# Side-chain swaps in a nanobody modelled against a bacterial NTP pyrophosphohydrolase

The target was a bacterial NTP pyrophosphohydrolase.

Target sequence: MTDLTRFLDAQADSYDTALAELRAGRKATHWMWYIFPQLAALGRSATAKFYGIADMAEARAYLADPALGPRLVECAEAVIAHGDKPAEEIMGPVDALKLRSSATLFDRAGGNGVFKGVLNTFYGGAPCPLTLQELDRGP

Starting nanobody (VHH), numbered sequentially: EVQLVESGGGLVQPGRSLTLSCAASGFTVGDYFMGWYRQAPGKQRELVAAILGRTTQYADSVKGRFTISRDNAKNSIYLQMNSLRPEDTALYYCAADLDQSVDNLYWGQGTQVTVSS

The predicted pose of the binder on its target:
Amino acid sequence: MTDLTRFLDAQADSYDTALAELRAGRKATHWMWYIFPQLAALGRSATAKFYGIADMAEARAYLADPALGPRLVECAEAVIAHGDKPAEEIMGPVDALKLRSSATLFDRAGGNGVFKGVLNTFYGGAPCPLTLQELDRGP
Amino acid sequence: EVQLVESGGGLVQPGRSLTLSCAASGFTVGDYFMGWYRQAPGKQRELVAAILGRTTQYADSVKGRFTISRDNAKNSIYLQMNSLRPEDTALYYCAADLDQSVDNLYWGQGTQVTVSS
Repeated sequence: MTDLTRFLDAQADSYDTALAELRAGRKATHWMWYIFPQLAALGRSATAKFYGIADMAEARAYLADPALGPRLVECAEAVIAHGDKPAEEIMGPVDALKLRSSATLFDRAGGNGVFKGVLNTFYGGAPCPLTLQELDRGP
Repeated sequence: EVQLVESGGGLVQPGRSLTLSCAASGFTVGDYFMGWYRQAPGKQRELVAAILGRTTQYADSVKGRFTISRDNAKNSIYLQMNSLRPEDTALYYCAADLDQSVDNLYWGQGTQVTVSS
């Protein structure tokens, strides 16, 4: 399975920086696409689609990956620690929408309860409607 | 000024090989999504191969036959096309995603590849 290589490659030099920024409560550099991935169908640019999750099977594979799954949980925990301020203040309005989308996807994929925690902390428990709509589209 | 200049297209017989080149200026190719797209007559433009960082992606129709690569010293990307088929006939474009927040690719002018007997 080489479908997840793009995430491992992108994170090899950037994960520690991304985690440090999340723990500081202020995103300063560009890593959103591959630290909090969303469905490819929601991507607006070639770069966003390149790092997009194709379907639920890939989302589950991401969570099961021995590196990527724990990293996603760790990043989600780090952002929740700053729940005293809105996600938009942590990462800006565009990336706050991507956080909601990613948390919705991975909560639906059967992940750690932390993704529900992200939705509760920043979004009033409301999932991303575009993500649900895309996931509920049948084959 | 951003420029993408493709070269290397031509007329070849089925089963033969071609190498396409795309020389970039105005940005560093290693920092951005770069891709080869193609458009056959009467068809929509489709992604053939992409490279970002150390990762490549390919359309199913070209996997195992085509290879995308990057040379940072020449600020260029390449497409090695082996075992060419008549259905690979198309205008091939180099593209870069420099505005990563919107669907606004920068395009070259294209280079024609024709595979026929």

All structures and changes in binding described here were predicted by computation, and none was measured experimentally.

## Round 1: F33V

Binder Phe33, in CDR1, lay against Ala46 and Phe50 on a target helix and was swapped for valine. The variant ranked far lower than the starting design, which remained the running best. It could not be placed reliably on the target, probably because a short, branched side chain cannot cover the nonpolar surface reached by the ring.

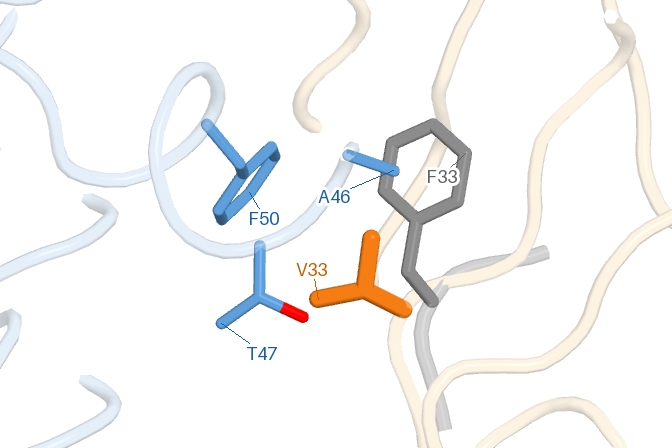
The F33V swap near target Ala46, Thr47 and Phe50, with the old side chain in gray, the new one in orange and target residues in blue. These views use one predicted model apiece and draw its polar contacts as dashes; some don't hold up in repeat predictions, and the text doesn't count them.

## Round 2: S101Y

Tyrosine replaced CDR3 Ser101, which only grazed the target loop residues Arg44 and Ser45. The swap was predicted to stabilize the complex and was carried forward. Tyr101 hydrogen-bonded to target His30 and rested against Trp33, suggesting that the longer side chain reached a loop surface that serine could not.

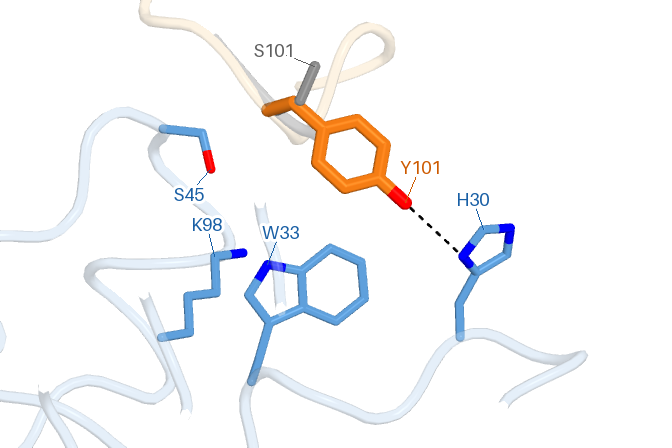
The S101Y swap with target His30, Trp33, Ser45 and Lys98.

## Round 3: T55D/Q57M/Y101T

Three binder residues changed together. In CDR2, Thr55 had contacted target Arg6 and Phe50 and hydrogen-bonded to Asp9, while Gln57 had leaned on Phe50 and bonded to its backbone. Tyr101 had engaged target His30 and Trp33.

The combination ranked far below the running best and was dropped. No dependable binding mode emerged. An aspartate at position 55 may have been repelled by target Asp9, although the effects of the three swaps could not be separated.

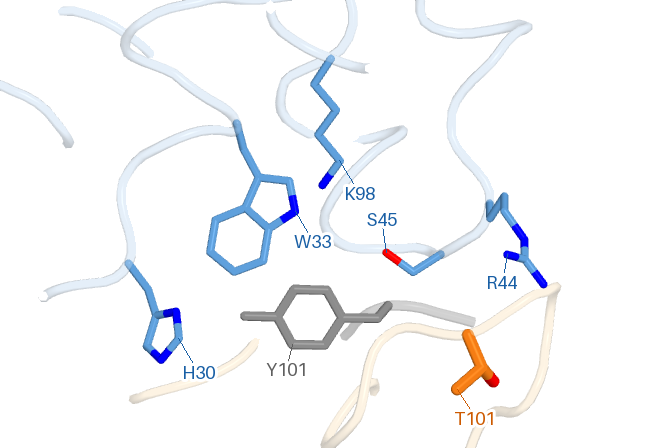
The Y101T swap laid onto the earlier design's pose, with target His30, Trp33, Arg44, Ser45 and Lys98.

## Round 4: L52N

CDR2 Leu52, which sat against the rings of target Phe50 and Tyr51, became asparagine. A large destabilization was predicted relative to the running best, and leucine was kept. The variant had no well-defined position on the target. Asparagine is close to leucine in size, so the likely problem was a polar amide facing a hydrophobic patch.

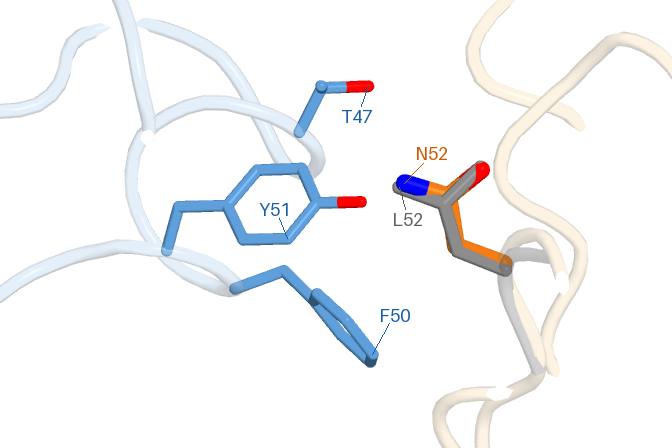
The L52N swap laid onto the earlier design's pose, with target Thr47, Phe50 and Tyr51.

## Round 5: Y101N

Asparagine was substituted for binder Tyr101, the partner of target His30 and Trp33. The ranking was essentially unchanged, and the running best retained tyrosine. Asn101 made only glancing contact with target Trp33, Arg44, Ser45 and Lys98. The ring and its hydrogen bond therefore appeared dispensable, and the contacts did not explain why asparagine matched tyrosine when serine had not.

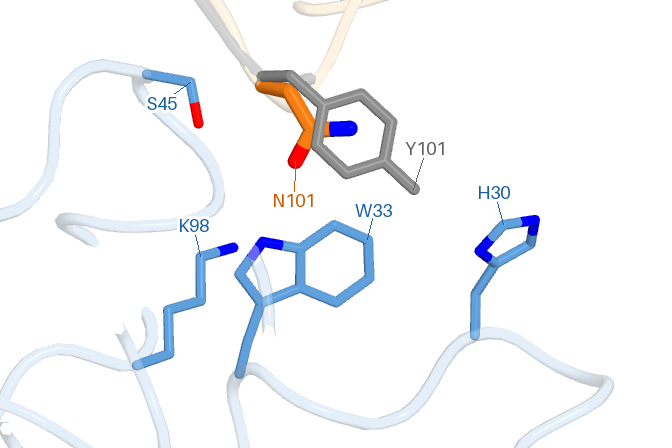
The Y101N swap with target His30, Trp33, Ser45 and Lys98.

## Round 6: F33L

Leucine took the place of binder Phe33, which covered target Ala46 and Phe50. This variant fell far below the running best and was set aside, with no trustworthy model of its interface. Taken with the valine result, this suggested that hydrophobicity alone was insufficient and that the size or flat shape of the ring mattered.

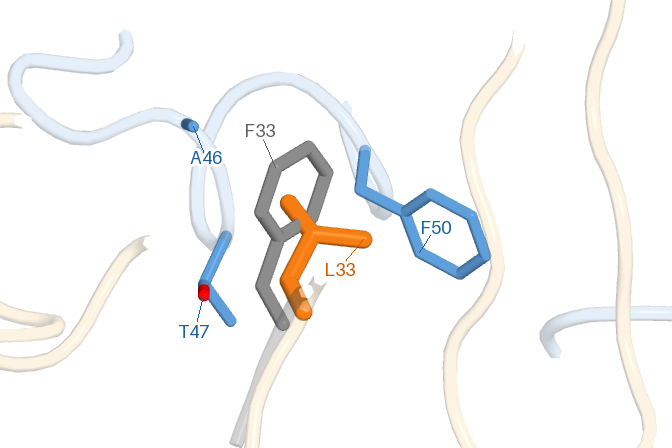
The F33L swap with target Ala46, Thr47 and Phe50.

## Round 7: D103A

CDR3 Asp103, whose backbone hydrogen-bonded to the backbone of target Arg44, was shortened to alanine. The variant ranked about level with the running best and was not adopted. Ala103 merely brushed target Arg44 and Ser45, implying that neither the carboxylate nor the backbone bond had contributed much.

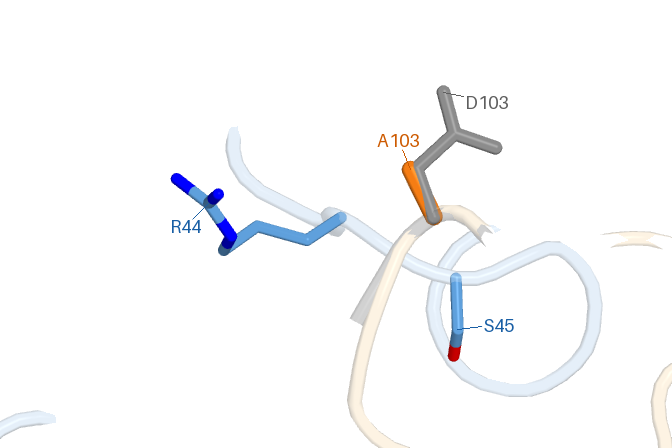
The D103A swap with target Arg44 and Ser45.

## Round 8: L52R

Binder Leu52, in contact with target Phe50 and Tyr51, was swapped for arginine. The change was predicted to destabilize the complex severely, so the running best stood. No reliable bound arrangement was found. Like asparagine, the long, charged arginine probably suited this aromatic patch less well than a compact nonpolar side chain did.

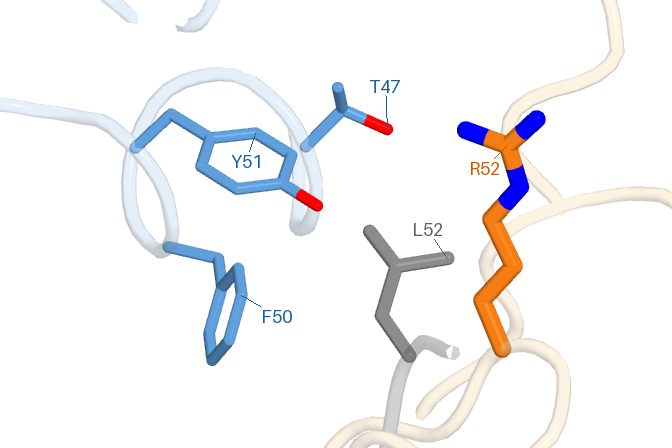
The L52R swap with target Thr47, Phe50 and Tyr51.

## Round 9: T55S

Serine replaced binder Thr55, which touched target Arg6 and Phe50 and hydrogen-bonded to Asp9 on the N-terminal helix. The variant ranked higher and became the running best. Ser55 preserved all of these interactions, and the neighbouring binder residue Arg54 now pressed against target Asp9. Removing the methyl group while keeping the hydroxyl may have let CDR2 settle more closely against the helix.

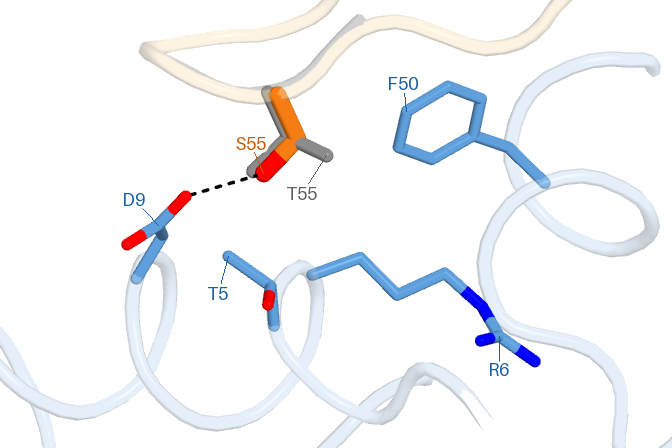
The T55S swap with target Thr5, Arg6, Asp9 and Phe50.

## Round 10: F33K/R54K/Y101K

Lysine was introduced at one position in each CDR. Phe33 had covered target Ala46 and Phe50, Arg54 had formed a salt bridge with target Asp9, and Tyr101 had contacted target His30 and Trp33.

The variant ranked much lower than the running best and was discarded. Its placement was too uncertain for contacts to be assigned. Loss of Phe33 could have been sufficient, given the single swaps there, but the other two lysines may also have contributed.

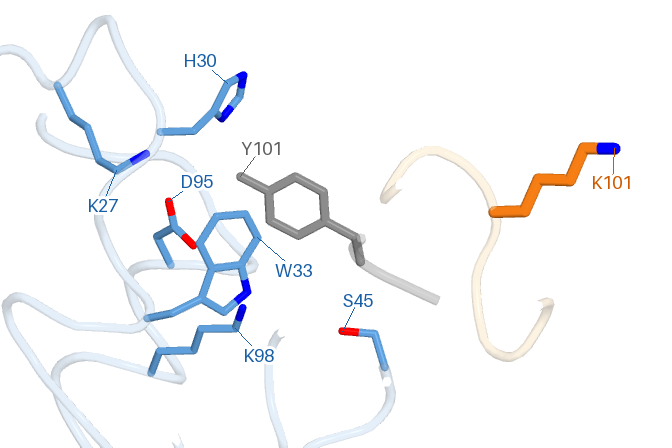
The Y101K swap laid onto the earlier design's pose, with target Lys27, His30, Trp33, Ser45, Asp95 and Lys98.

## Round 11: Q57K/Y101D/D103P

This round altered binder Gln57, which lay on target Phe50 and bonded to its backbone; Tyr101, which met target His30 and Trp33; and Asp103, which by now only skimmed target Arg44. No appreciable change in stability was predicted, and the running best was retained.

Lys57 kept both interactions with Phe50 but brought its positive charge near target Arg6. Asp101 formed a salt bridge with target Lys98, and Pro103 rested on Arg44. Gains and losses may have cancelled, or each swap may have mattered little.

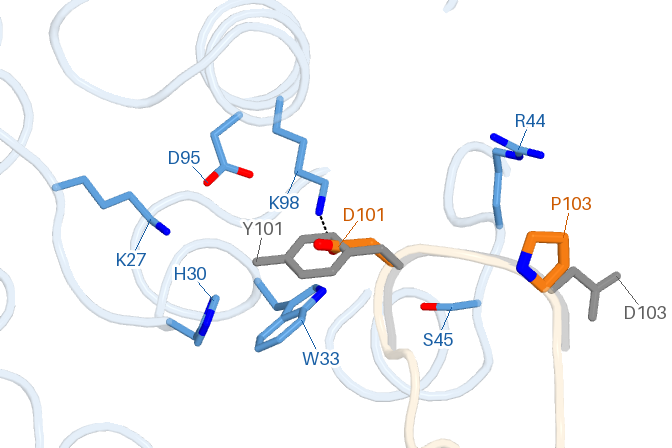
The Y101D/D103P swaps with target Lys27, His30, Trp33, Arg44, Ser45, Asp95 and Lys98.

## Round 12: F33Q/L52A/S55R

Three binder residues around target Phe50 were replaced. Phe33 had also touched target Ala46, Leu52 had met Tyr51, and Ser55 had contacted Arg6 and bonded to Asp9.

Strong destabilization was predicted relative to the running best, and none of the swaps was kept. The modelling gave no convincing complex. Stripping away two hydrophobic side chains while placing a bulky cation near target Arg6 plausibly disrupted the whole patch, although no single swap could be blamed.

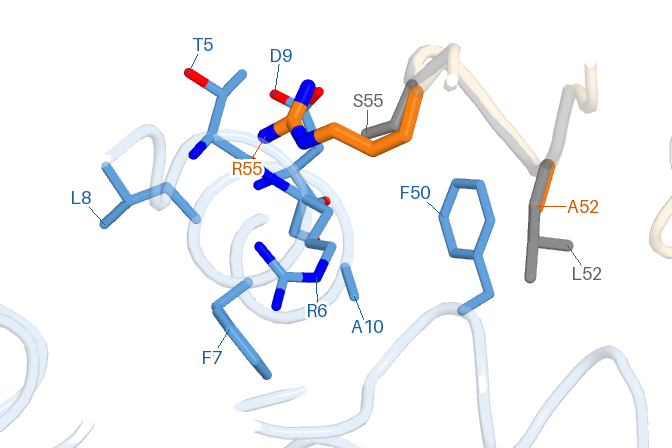
The L52A/S55R swaps laid onto the earlier design's pose, with target Thr5 through Ala10 and Phe50.

## Round 13: D97E/Q100Y/D103P

All three swaps fell in CDR3. Asp97 had touched target Ala46 and hydrogen-bonded to Thr47 and to the backbone of both residues. Gln100 had lain against target Trp33, with a backbone hydrogen bond to Ser45, and Asp103 had made marginal contact with target Arg44. The combination ranked higher and was carried forward as the running best.

Glu97 retained the aspartate's interactions and added packing and a hydrogen bond with target Ser45. Carboxylates suit the exposed backbone amides at the start of a helix, and the longer side chain may have fitted this site more fully. Tyr100 lay against target His30 and Trp33, while Tyr101 lost its contact with Trp33. Pro103 nestled against target Arg44 and Ser45 and may have stiffened CDR3. The gain could not be assigned to any one swap.

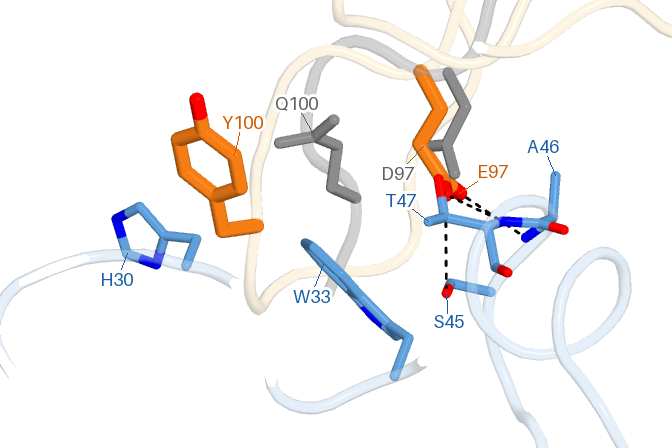
The D97E/Q100Y swaps with target His30, Trp33, Ser45, Ala46 and Thr47.

## Round 14: Q57L

Binder Gln57, which contacted target Phe50 and hydrogen-bonded to its backbone, was changed to leucine. The swap was predicted to destabilize the complex, and the running best kept glutamine. Leu57 still touched Phe50, but its side chain could not donate a hydrogen bond, which probably accounted for the loss.

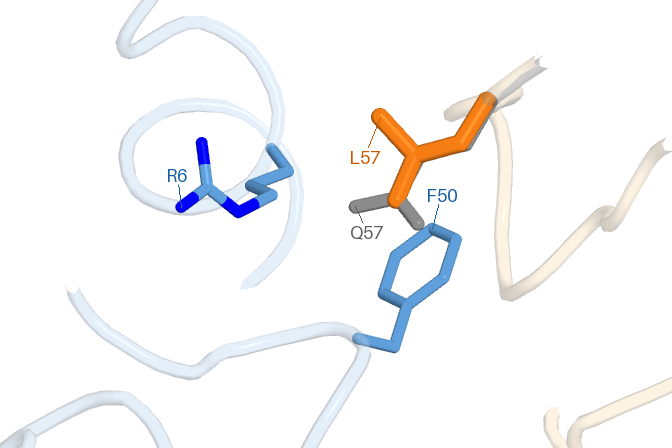
The Q57L swap with target Arg6 and Phe50.

## Round 15: P103T

Threonine replaced binder Pro103, which rested against target Arg44 and Ser45. The variant ranked lower than the running best and was not retained. Thr103 touched the same residues, but binder Tyr101 lost a contact with target Val94. Proline may thus have acted through the shape of CDR3, holding nearby side chains in place. Because position 103 had tolerated alanine in place of aspartate earlier, this preference may have depended on the surrounding swaps.

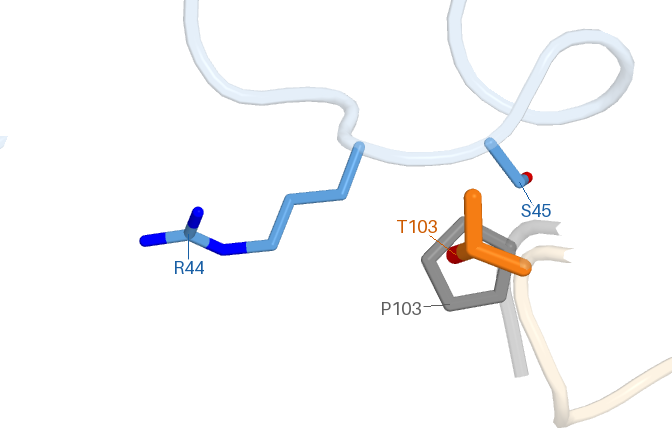
The P103T swap with target Arg44 and Ser45.

## Final design: T55S/D97E/Q100Y/S101Y/D103P

The best design overall came from round 13 and included the swaps from rounds 2 and 9. It ranked far higher than the starting nanobody, and its interface was predicted with confidence.

Final sequence: EVQLVESGGGLVQPGRSLTLSCAASGFTVGDYFMGWYRQAPGKQRELVAAILGRSTQYADSVKGRFTISRDNAKNSIYLQMNSLRPEDTALYYCAAELDYYVPNLYWGQGTQVTVSS

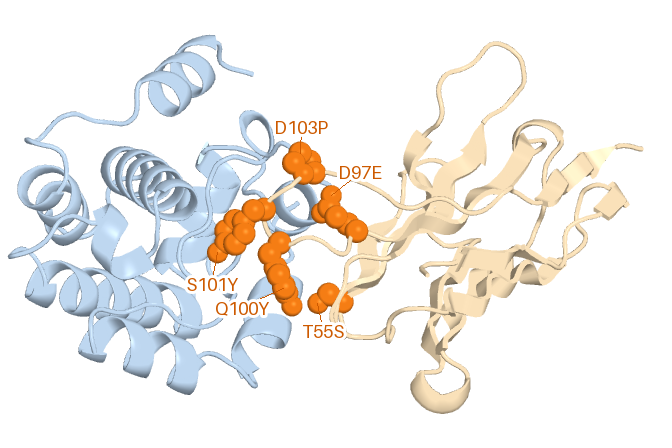
The whole final complex, with the target in pale blue, the binder in pale orange and the side chains that differ from the start as orange spheres.

## What the predictions favored

The predictions favored a closely fitted hydrophobic patch around target Phe50, formed by binder Phe33 and Leu52 with Ala50 alongside. Position 33 appeared to need its aromatic ring, and position 52 a nonpolar side chain. At the edge of this patch, hydrogen-bonding groups were preferred: a small hydroxyl residue at 55, facing target Asp9 beside binder Arg54, and a donor such as glutamine at 57 for the Phe50 backbone.

In CDR3, the favored combination placed glutamate at 97 against target Ser45 to Thr47, tyrosine at 100 against His30 and Trp33, and proline at 103 against Arg44 and Ser45. Binder Tyr101 ultimately contacted target His30 and Val94 and hydrogen-bonded to Asp95, although its position had accepted some smaller polar residues in earlier designs.

The predictions argued most strongly against aliphatic replacements for Phe33 and polar or charged replacements for Leu52. They also disfavored leucine at 57 and threonine in place of Pro103. Charged residues at 55 were suspect, but were examined only alongside other swaps.